Biochemist: The target is an HTH gntR-type domain-containing protein from Actinomycetes: MNFQPDAEIDHEGPVTPYQQLAGILRARIKRGDWQPNRAISSETQLVQQYGLARTTVRRAIAVLVEEGLVFTVPQRGTYVAPQPEGSDGE

The starting nanobody, numbered sequentially like the target, is: QVQLQESGGGLVQAGGSLRLSCAASGRTSGIYTMGWFRKAPGKEREFVAAIFLKTGSTYYADSVKGRFAFSRDNAKNTVYLQMNSLKPEDTAVYYCVALGVERDDDGGLQLFDYWGQGTQVTVSS

Computed backbone of the complex, before any changes:
């Protein structure tokens, strides 16, 4: 699913809001809105920006964590993960 | 669901070293990040160090860079914080934390965070 980094949540479509937010945030990371090892918007900021419940925002973040695109630091925020360069060495 | 056991704290003279340990047990398969925070009296809780377990990448607060080193033992689900060149301002309760994802009863992904009880580090001048 390809999302634009400046897309808004479509509450009427078949893709759930948390999947849409995950896609939007992925696109924003790819665009360079946040650099590796820098925090993305806080959960509170994402709630306010996208008009979503905190549980929905946290679920979107969980998708990105599972994909390895971000990691969380407690009470500091969610950070863009550095890309692994050694994929050939599997 | 995850239990964290810190150890290795104590009293040390300035310039000395300590090694903190944090062992995770329980449902550890969903943990992607482990880290250390500290709380000194009269100060807010402060980030110290974290490791992103998938890549082994480590992250440090500027105040501890070059003095503290993170490591792990994957076989034991244990992380270590080697603290060298300790200063009185490093005096704090150090907390281990584990973060990750798990599936809830409905099969959806959820974030979790678990905190240890803390271990006291005291650095005398």
């Amino acid at each position: 699913m390809n999302f634009q980094p400046d897309a808004e949540i479509d509450h009427e479509g078949p893709v759930t809001p948390y999947q849409q937010l995950a896609g939007i945030l992925r696109a924003r990371i790819k665009r360079g809105d946040w650099q590796p090892n820098r925090a993305i918007s806080s959960e509170t900021q994402l709630v306010q920006q996208y008009g979503l419940a905190r549980t929905t925002v946290r679920r979107a973040i969980a998708v990105l964590v599972e994909e390895g695109l971000v990691f969380t630091v407690p009470q500091r925020g969610t950070y863009v993960a550095p890309q692994p360069e050694g994929s050939d060495g599997e | 669901q995850v239990q964290l056991q810190e150890s290795g704290g104590g009293l040390v003279q300035a310039g000395g070293s300590l090694r903190l340990s944090c062992a995770a047990s329980g449902r550890t398969s969903g943990i992607y990040t482990m880290g250390w925070f500290r709380k000194a009296p009269g100060k807010e809780r402060e980030f110290v160090a974290a490791i992103f377990l998938k890549t082994g990448s480590t992250y440090y607060a500027d105040s501890v860079k070059g003095r503290f080193a993170f490591s792990r033992d994957n076989a034991k689900n244990t992380v270590y914080l080697q603290m060298n060149s300790l200063k009185p301002e490093d005096t704090a309760v150090y907390y281990c934390v584990a973060l990750g994802v798990e599936r809830d009863d409905d099969g959806g992904l959820q974030l979790f965070d678990y905190w240890g009880q803390g271990t006291q580090v005291t650095v005398s001048s």

Every structure and outcome we discuss is a computed prediction rather than a measurement.

What happens to binding if we go with isoleucine in place of the binder's Leu109?

Structural biologist: It's predicted to stay roughly unchanged. Both isomers at this CDR3 position lie against the target's helical Ala62, Val63 and Glu66. The binder's Tyr32 gains contact with target Phe71 and a hydrogen bond to Thr72, without net benefit, so leucine stays.

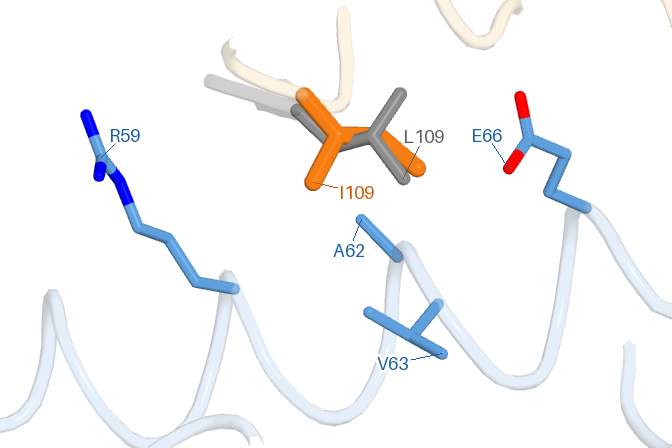
Isoleucine in place of Leu109 near target Ala62, Val63 and Glu66, with the old side chain gray, the new one orange and target residues blue. In every panel, a dashed line is a polar contact in that particular model; the text goes by what most predictions agree on, which may be fewer bonds.

Biochemist: Would isoleucine in place of Lys54, with phenylalanine in place of Val101, be a step backward for this binder?

Structural biologist: Yes, predicted binding worsens. Lys54 in CDR2 only grazes target Gly68, while Val101 in CDR3 nestles against target Ala62, Val65 and Glu66. A ring may be too bulky there, but the variant can't be placed reliably, and either swap could be responsible.

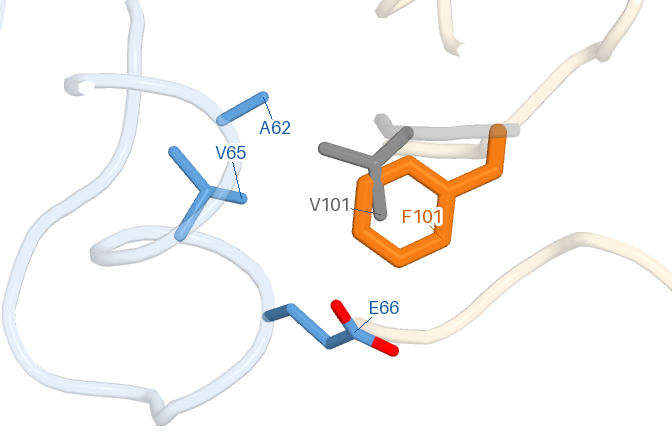
Phenylalanine in place of Val101, by target Ala62, Val65 and Glu66.

Biochemist: With proline in place of Leu109 and tyrosine in place of Leu111, is binding increased, decreased or unchanged?

Structural biologist: Computed binding is about unchanged. Proline keeps target Ala62 but trades Val63 and Glu66 for Tyr18. Also in CDR3, Leu111 meets target Arg58, Ile61, Ala62 and Val65; tyrosine exchanges Val65 for Thr72 and hydrogen-bonds to Glu43 and Arg58. Gains and losses may cancel, and neither swap is kept.

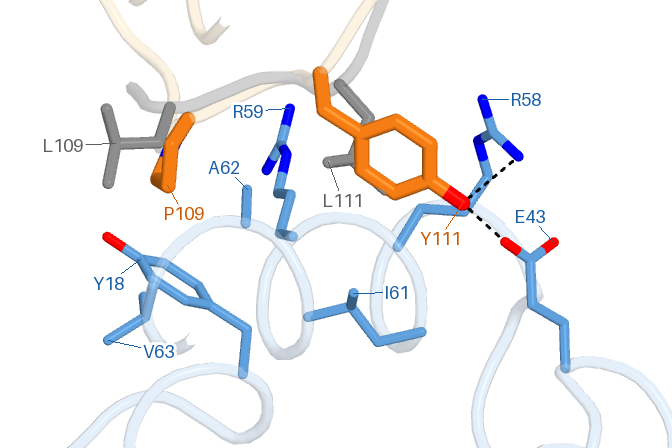
Proline in place of Leu109 and tyrosine in place of Leu111, near target Tyr18, Glu43, Arg58 and Ala62.

Biochemist: Does phenylalanine in place of Tyr32, with histidine in place of Tyr59, improve binding, or is it a liability?

Structural biologist: It's a predicted liability. Tyr32 in CDR1 touches target Val65, and Tyr59 in CDR2 hydrogen-bonds to target Asn37 while resting on Phe71 and Pro82. The shorter histidine might not span those partners, but there's no dependable structure to show that.

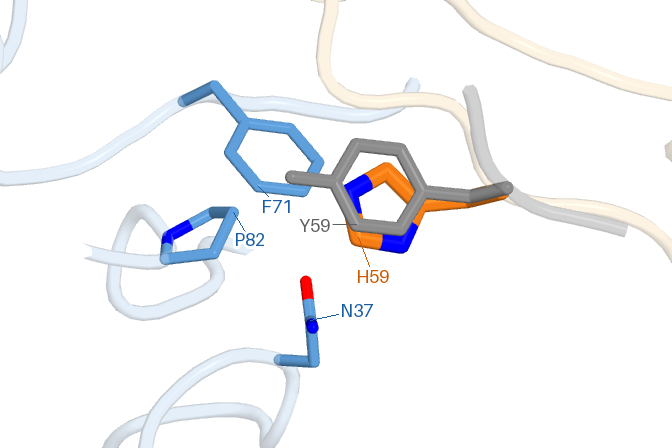
Histidine in place of Tyr59, by target Asn37, Phe71 and Pro82.

Biochemist: Is glycine in place of Tyr59, with phenylalanine in place of Val101, expected to increase affinity?

Structural biologist: No, a decrease is expected. Glycine removes the ring and hydroxyl that meet target Phe71 and Asn37, and phenylalanine again adds bulk beside the helix. Either could hurt, and the new contacts are uncertain.

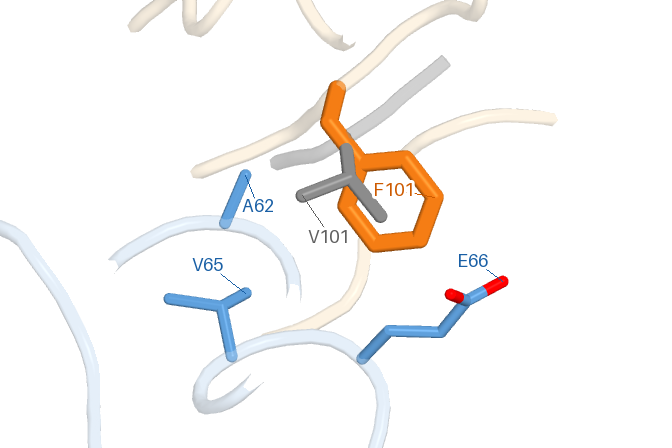
Phenylalanine in place of Val101, near target Ala62, Val65 and Glu66.

Biochemist: Is the design with arginine in place of Tyr59 and alanine in place of Val97 a weaker or stronger partner?

Structural biologist: Weaker, the prediction suggests, with no trustworthy placement. Val97 in CDR3 has no steady target contact, while arginine gives up the aromatic ring beside target Phe71. That hints again that Tyr59 matters, though these paired swaps don't isolate it.

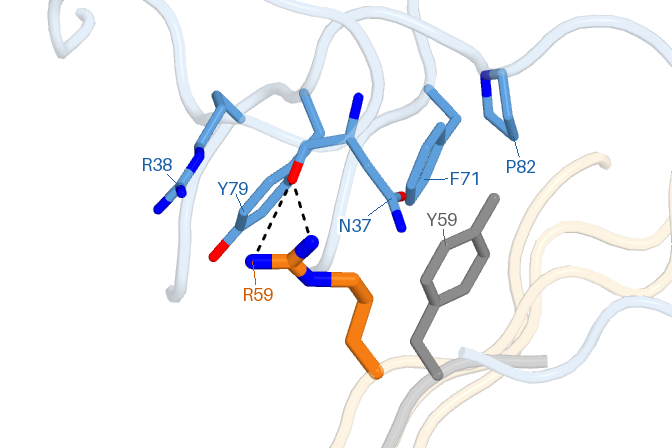
Arginine in place of Tyr59, near target Asn37, Arg38 and Phe71.

Biochemist: What happens with isoleucine in place of Tyr32?

Structural biologist: Little changes in modelled binding. Isoleucine touches target Val65 as tyrosine does, so the ring seems dispensable. The starting sequence remains the best design so far.

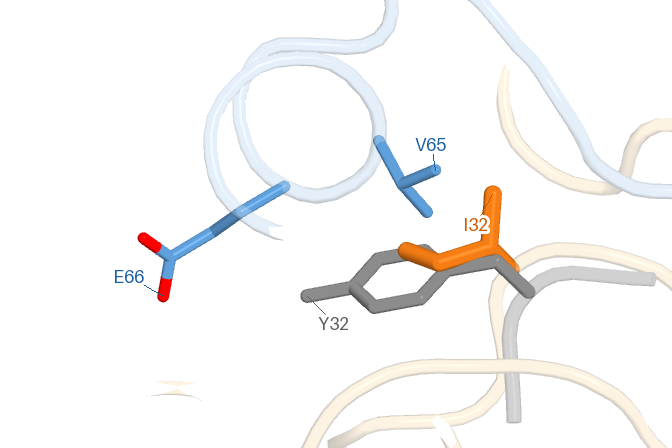
Isoleucine in place of Tyr32, by target Val65 and Glu66.

Biochemist: Would lysine in place of Tyr32 be a step backward?

Structural biologist: No, a predicted step forward. Lysine keeps the contact with target Val65 and also reaches Glu66. Its hydrocarbon stem probably suits the valine, while its positive tip complements the glutamate as neither tyrosine nor isoleucine can. We carry Lys32 forward.

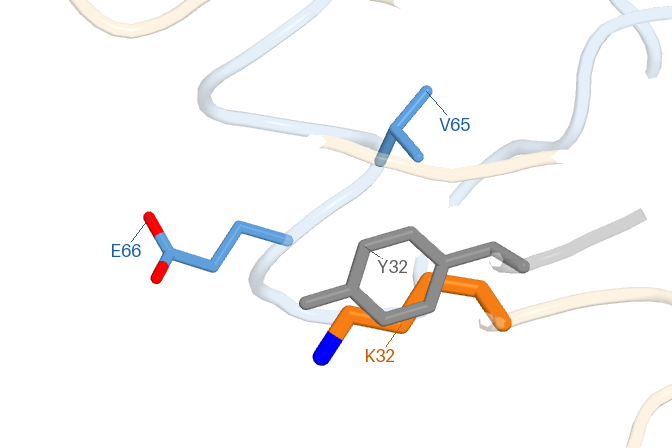
Lysine in place of Tyr32, by target Val65 and Glu66.

Biochemist: How would you classify aspartate in place of Leu99, with tyrosine in place of Gly108?

Structural biologist: As increased binding, by computation. Both sit in CDR3. Aspartate retains leucine's contact with target Pro74 and adds a hydrogen bond to Thr72 on a strand. Tyrosine lies against target Tyr18 and Arg59, where glycine makes no lasting contact. Some packing elsewhere is lost, including binder Tyr59 against target Pro82. The new bond, the added aromatic surface or both could explain the gain, and both swaps join the best design so far.

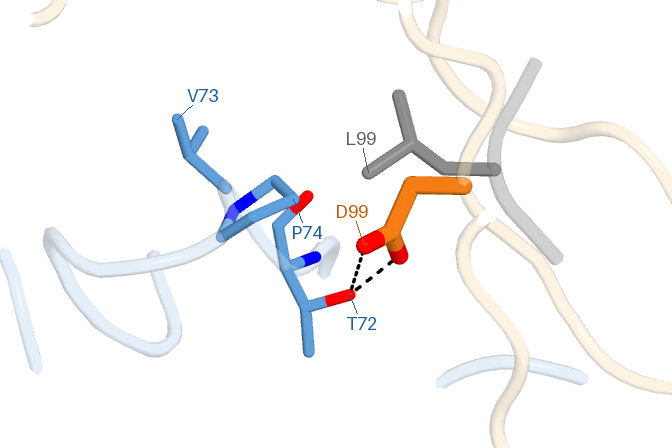
Aspartate in place of Leu99, by target Thr72, Val73 and Pro74.

Biochemist: Does phenylalanine in place of Leu109, with glutamate in place of Asp113, help, or is it a liability?

Structural biologist: It's a severe predicted liability. Leu109 fits against target Ala62, Val63 and Glu66, and Asp113 in CDR3 touches target Pro74. Both replacements are larger, so crowding is plausible, but the resulting complex is too uncertain to say.

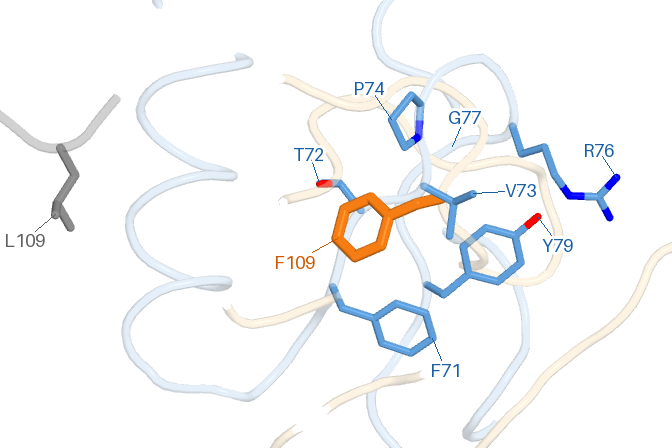
Phenylalanine in place of Leu109, laid onto the earlier design's pose, with target Phe71, Val73 and Pro74.

Biochemist: Should we expect higher affinity from tyrosine in place of Phe52 and proline in place of Tyr108?

Structural biologist: No, a large decrease is expected. Phe52 in CDR2 sits among target Phe71, Ala81 and Pro82, a nonpolar patch where a hydroxyl may be unwelcome. Proline removes the aromatic ring beside target Tyr18 and Arg59 and constrains the loop. No reliable arrangement emerges to separate these explanations.

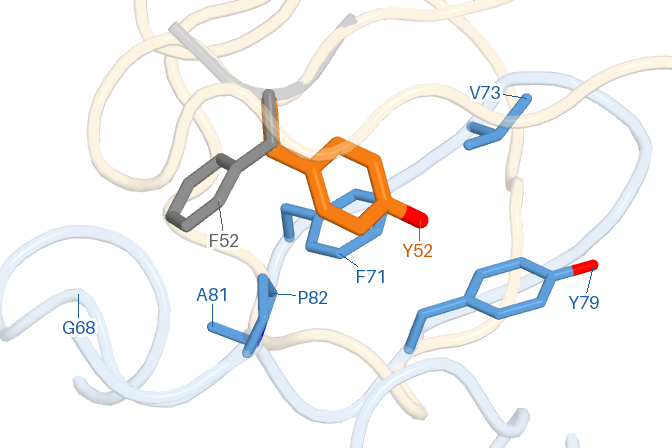
Tyrosine in place of Phe52, laid onto the earlier design's pose, with target Phe71, Ala81 and Pro82.

Biochemist: Do serine in place of Gly30 and valine in place of Thr55 make a weaker or stronger partner?

Structural biologist: Apparently neither, as modelled. Position 30 in CDR1 has no stable target contact either way. In CDR2, valine keeps threonine's contact with target Pro82 and adds Pro84, but the pair brings no clear gain and isn't kept.

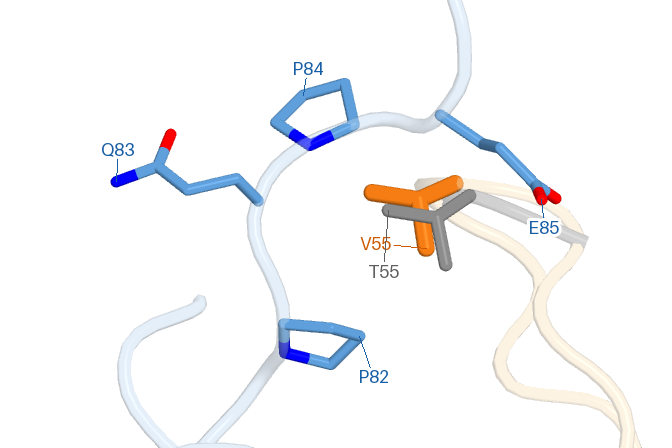
Valine in place of Thr55, by target Pro82 and Pro84.

Biochemist: What happens if we combine valine in place of Thr55 with asparagine in place of Gln110?

Structural biologist: Predicted binding improves, and both swaps are kept. Valine again adds target Pro84 to Pro82, a reasonable match of nonpolar surfaces. Asparagine in CDR3 only brushes target Arg59 and Ala62, as glutamine does. The contacts don't explain why this pairing outperforms the previous one, so valine alone can't take the credit.

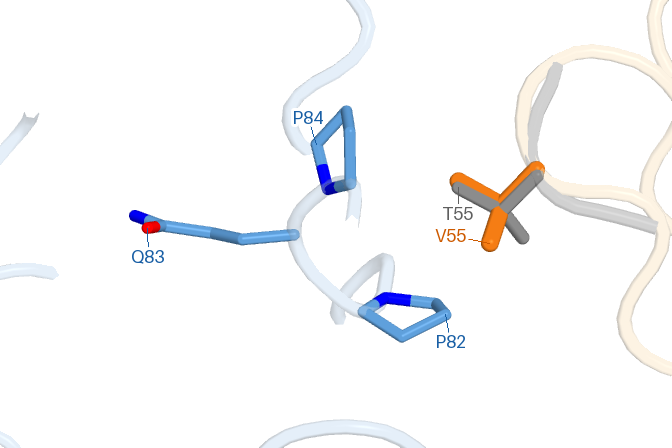
Valine in place of Thr55, near target Pro82, Gln83 and Pro84.

Biochemist: Would tyrosine in place of Lys54 be a step backward?

Structural biologist: No, the prediction is more like standing still. Lysine skims target Glu67 and Gly68, whereas tyrosine leans on Pro84. That contact seems to add little, so lysine stays.

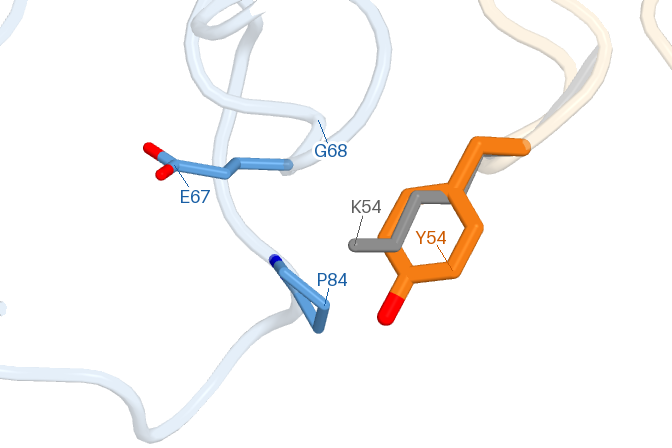
Tyrosine in place of Lys54, near target Glu67, Gly68 and Pro84.

Biochemist: With tyrosine in place of Asp99 and glycine in place of Leu109, is binding increased, decreased or unchanged?

Structural biologist: Computed binding is greatly decreased. Tyrosine keeps target Pro74 but loses the Thr72 hydrogen bond, and glycine gives up leucine's packing along the helix. Target Glu66 switches its salt bridge from binder Lys32 to Arg103, and the framework's Trp115 leaves target Pro74. Both swaps may contribute.

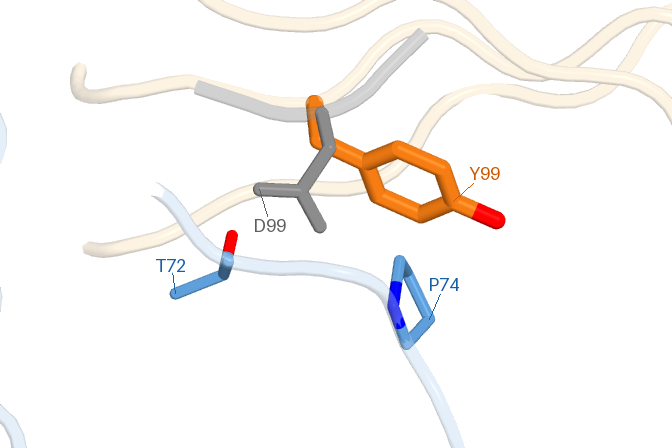
Tyrosine in place of Asp99, by target Thr72 and Pro74.

Biochemist: Is alanine in place of Phe52, with valine in place of Asp99, an improvement or a liability?

Structural biologist: A liability, by prediction. Alanine still reaches target Phe71 but loses Ala81 and Pro82. Valine touches target Thr72 and Pro74, but its side chain can't hydrogen-bond. The binder's Val101 and Leu109 also lose some helix contact. Gains elsewhere, including a salt bridge from binder Asp104 to target Arg59, apparently don't compensate.

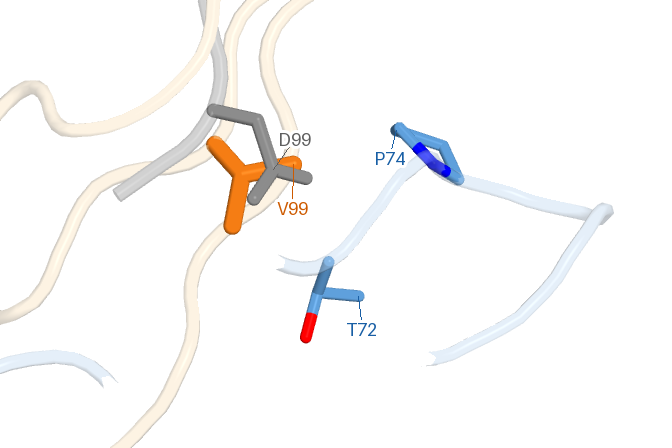
Valine in place of Asp99, by target Thr72 and Pro74.

Biochemist: Is alanine in place of Ser57, with phenylalanine in place of Tyr108, expected to increase affinity?

Structural biologist: No, little change is expected. Either residue at 57 in CDR2 just grazes target Pro82. Phenylalanine preserves the contacts with target Tyr18 and Arg59, suggesting that tyrosine's hydroxyl is unnecessary. Neither swap is kept.

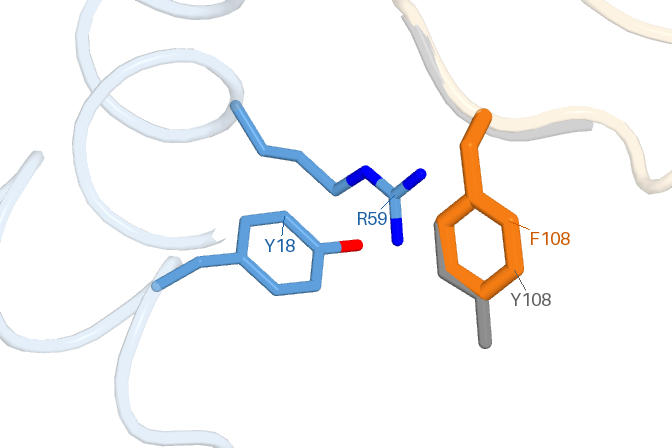
Phenylalanine in place of Tyr108, by target Tyr18 and Arg59.

Biochemist: Does tyrosine in place of Val101 make a weaker or stronger partner?

Structural biologist: Much weaker, it appears from the prediction. Tyrosine keeps target Val65 and Glu66 but loses Ala62. Binder Arg103 again replaces Lys32 in the salt bridge to target Glu66, and binder Asn110 gains a hydrogen bond to target Arg59. This lone swap suggests that a large ring fits poorly here, consistent with both designs carrying Phe101.

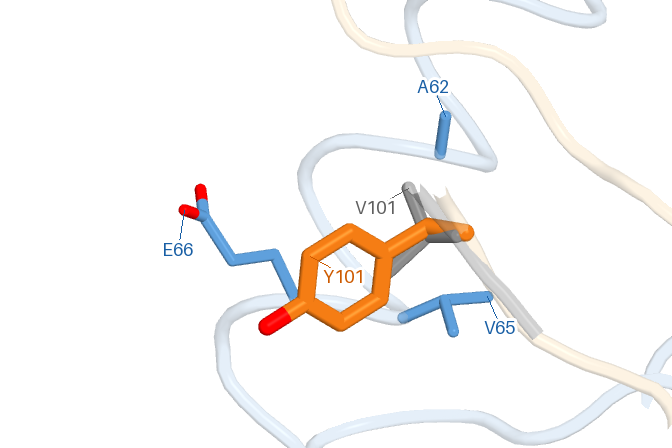
Tyrosine in place of Val101, by target Ala62, Val65 and Glu66.

Biochemist: What happens to binding with glycine in place of Leu111?

Structural biologist: It's predicted to get far weaker, with no credible bound arrangement. Glycine removes the side chain covering target Arg58, Ile61, Ala62 and Val65, and may loosen the loop. Since tyrosine is tolerated alongside Pro109, the need is probably for substantial packing surface.

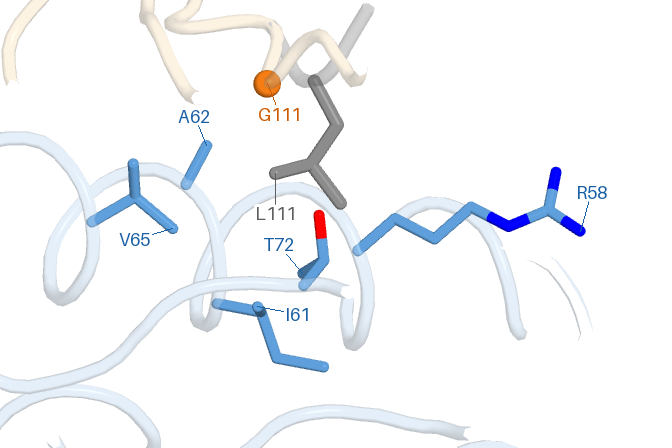
Glycine in place of Leu111, near target Arg58, Ile61, Ala62 and Val65.

Biochemist: Which design is best overall?

Structural biologist: The one carrying Lys32, Val55, Asp99, Tyr108 and Asn110. It has a confidently modelled interface and is predicted to bind far better than the start: QVQLQESGGGLVQAGGSLRLSCAASGRTSGIKTMGWFRKAPGKEREFVAAIFLKVGSTYYADSVKGRFAFSRDNAKNTVYLQMNSLKPEDTAVYYCVADGVERDDDGYLNLFDYWGQGTQVTVSS

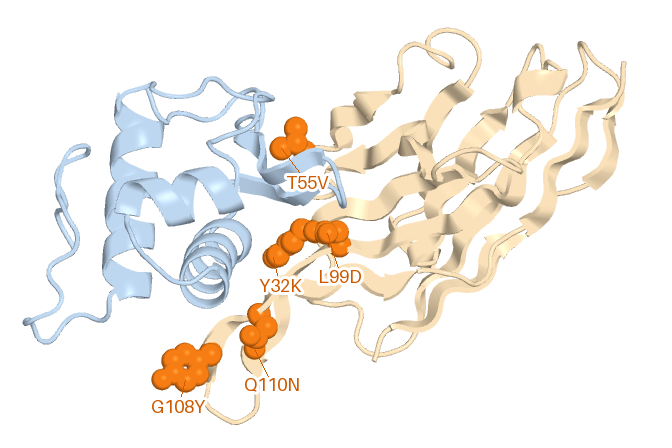
The final complex, with the target pale blue, the binder pale orange and side chains that differ from the start as orange spheres.

Biochemist: So what does this target want from a binder?

Structural biologist: Along the target helix from Arg58 to Glu66, the predictions favor aliphatic packing: compact valine at binder position 101, leucine or isoleucine at 109, and leucine at 111. Around that, they favor lysine at 32 facing target Glu66, aspartate at 99 hydrogen-bonding to target Thr72, and an aromatic ring at 108 against target Tyr18 and Arg59.

In CDR2, they favor Phe52 and Tyr59 around target Phe71, with nonpolar Val55 beside target Pro82 and Pro84. The framework's Phe37, Phe47 and Trp115 cover target Val73, Pro74 and Arg76, though no swap tests them.

The predictions argue most directly against a large ring at 101 or glycine at 111. With less certainty, because those swaps come in pairs, they also discourage glycine or phenylalanine at 109, proline at 108, and replacing Phe52, Tyr59 or Asp99.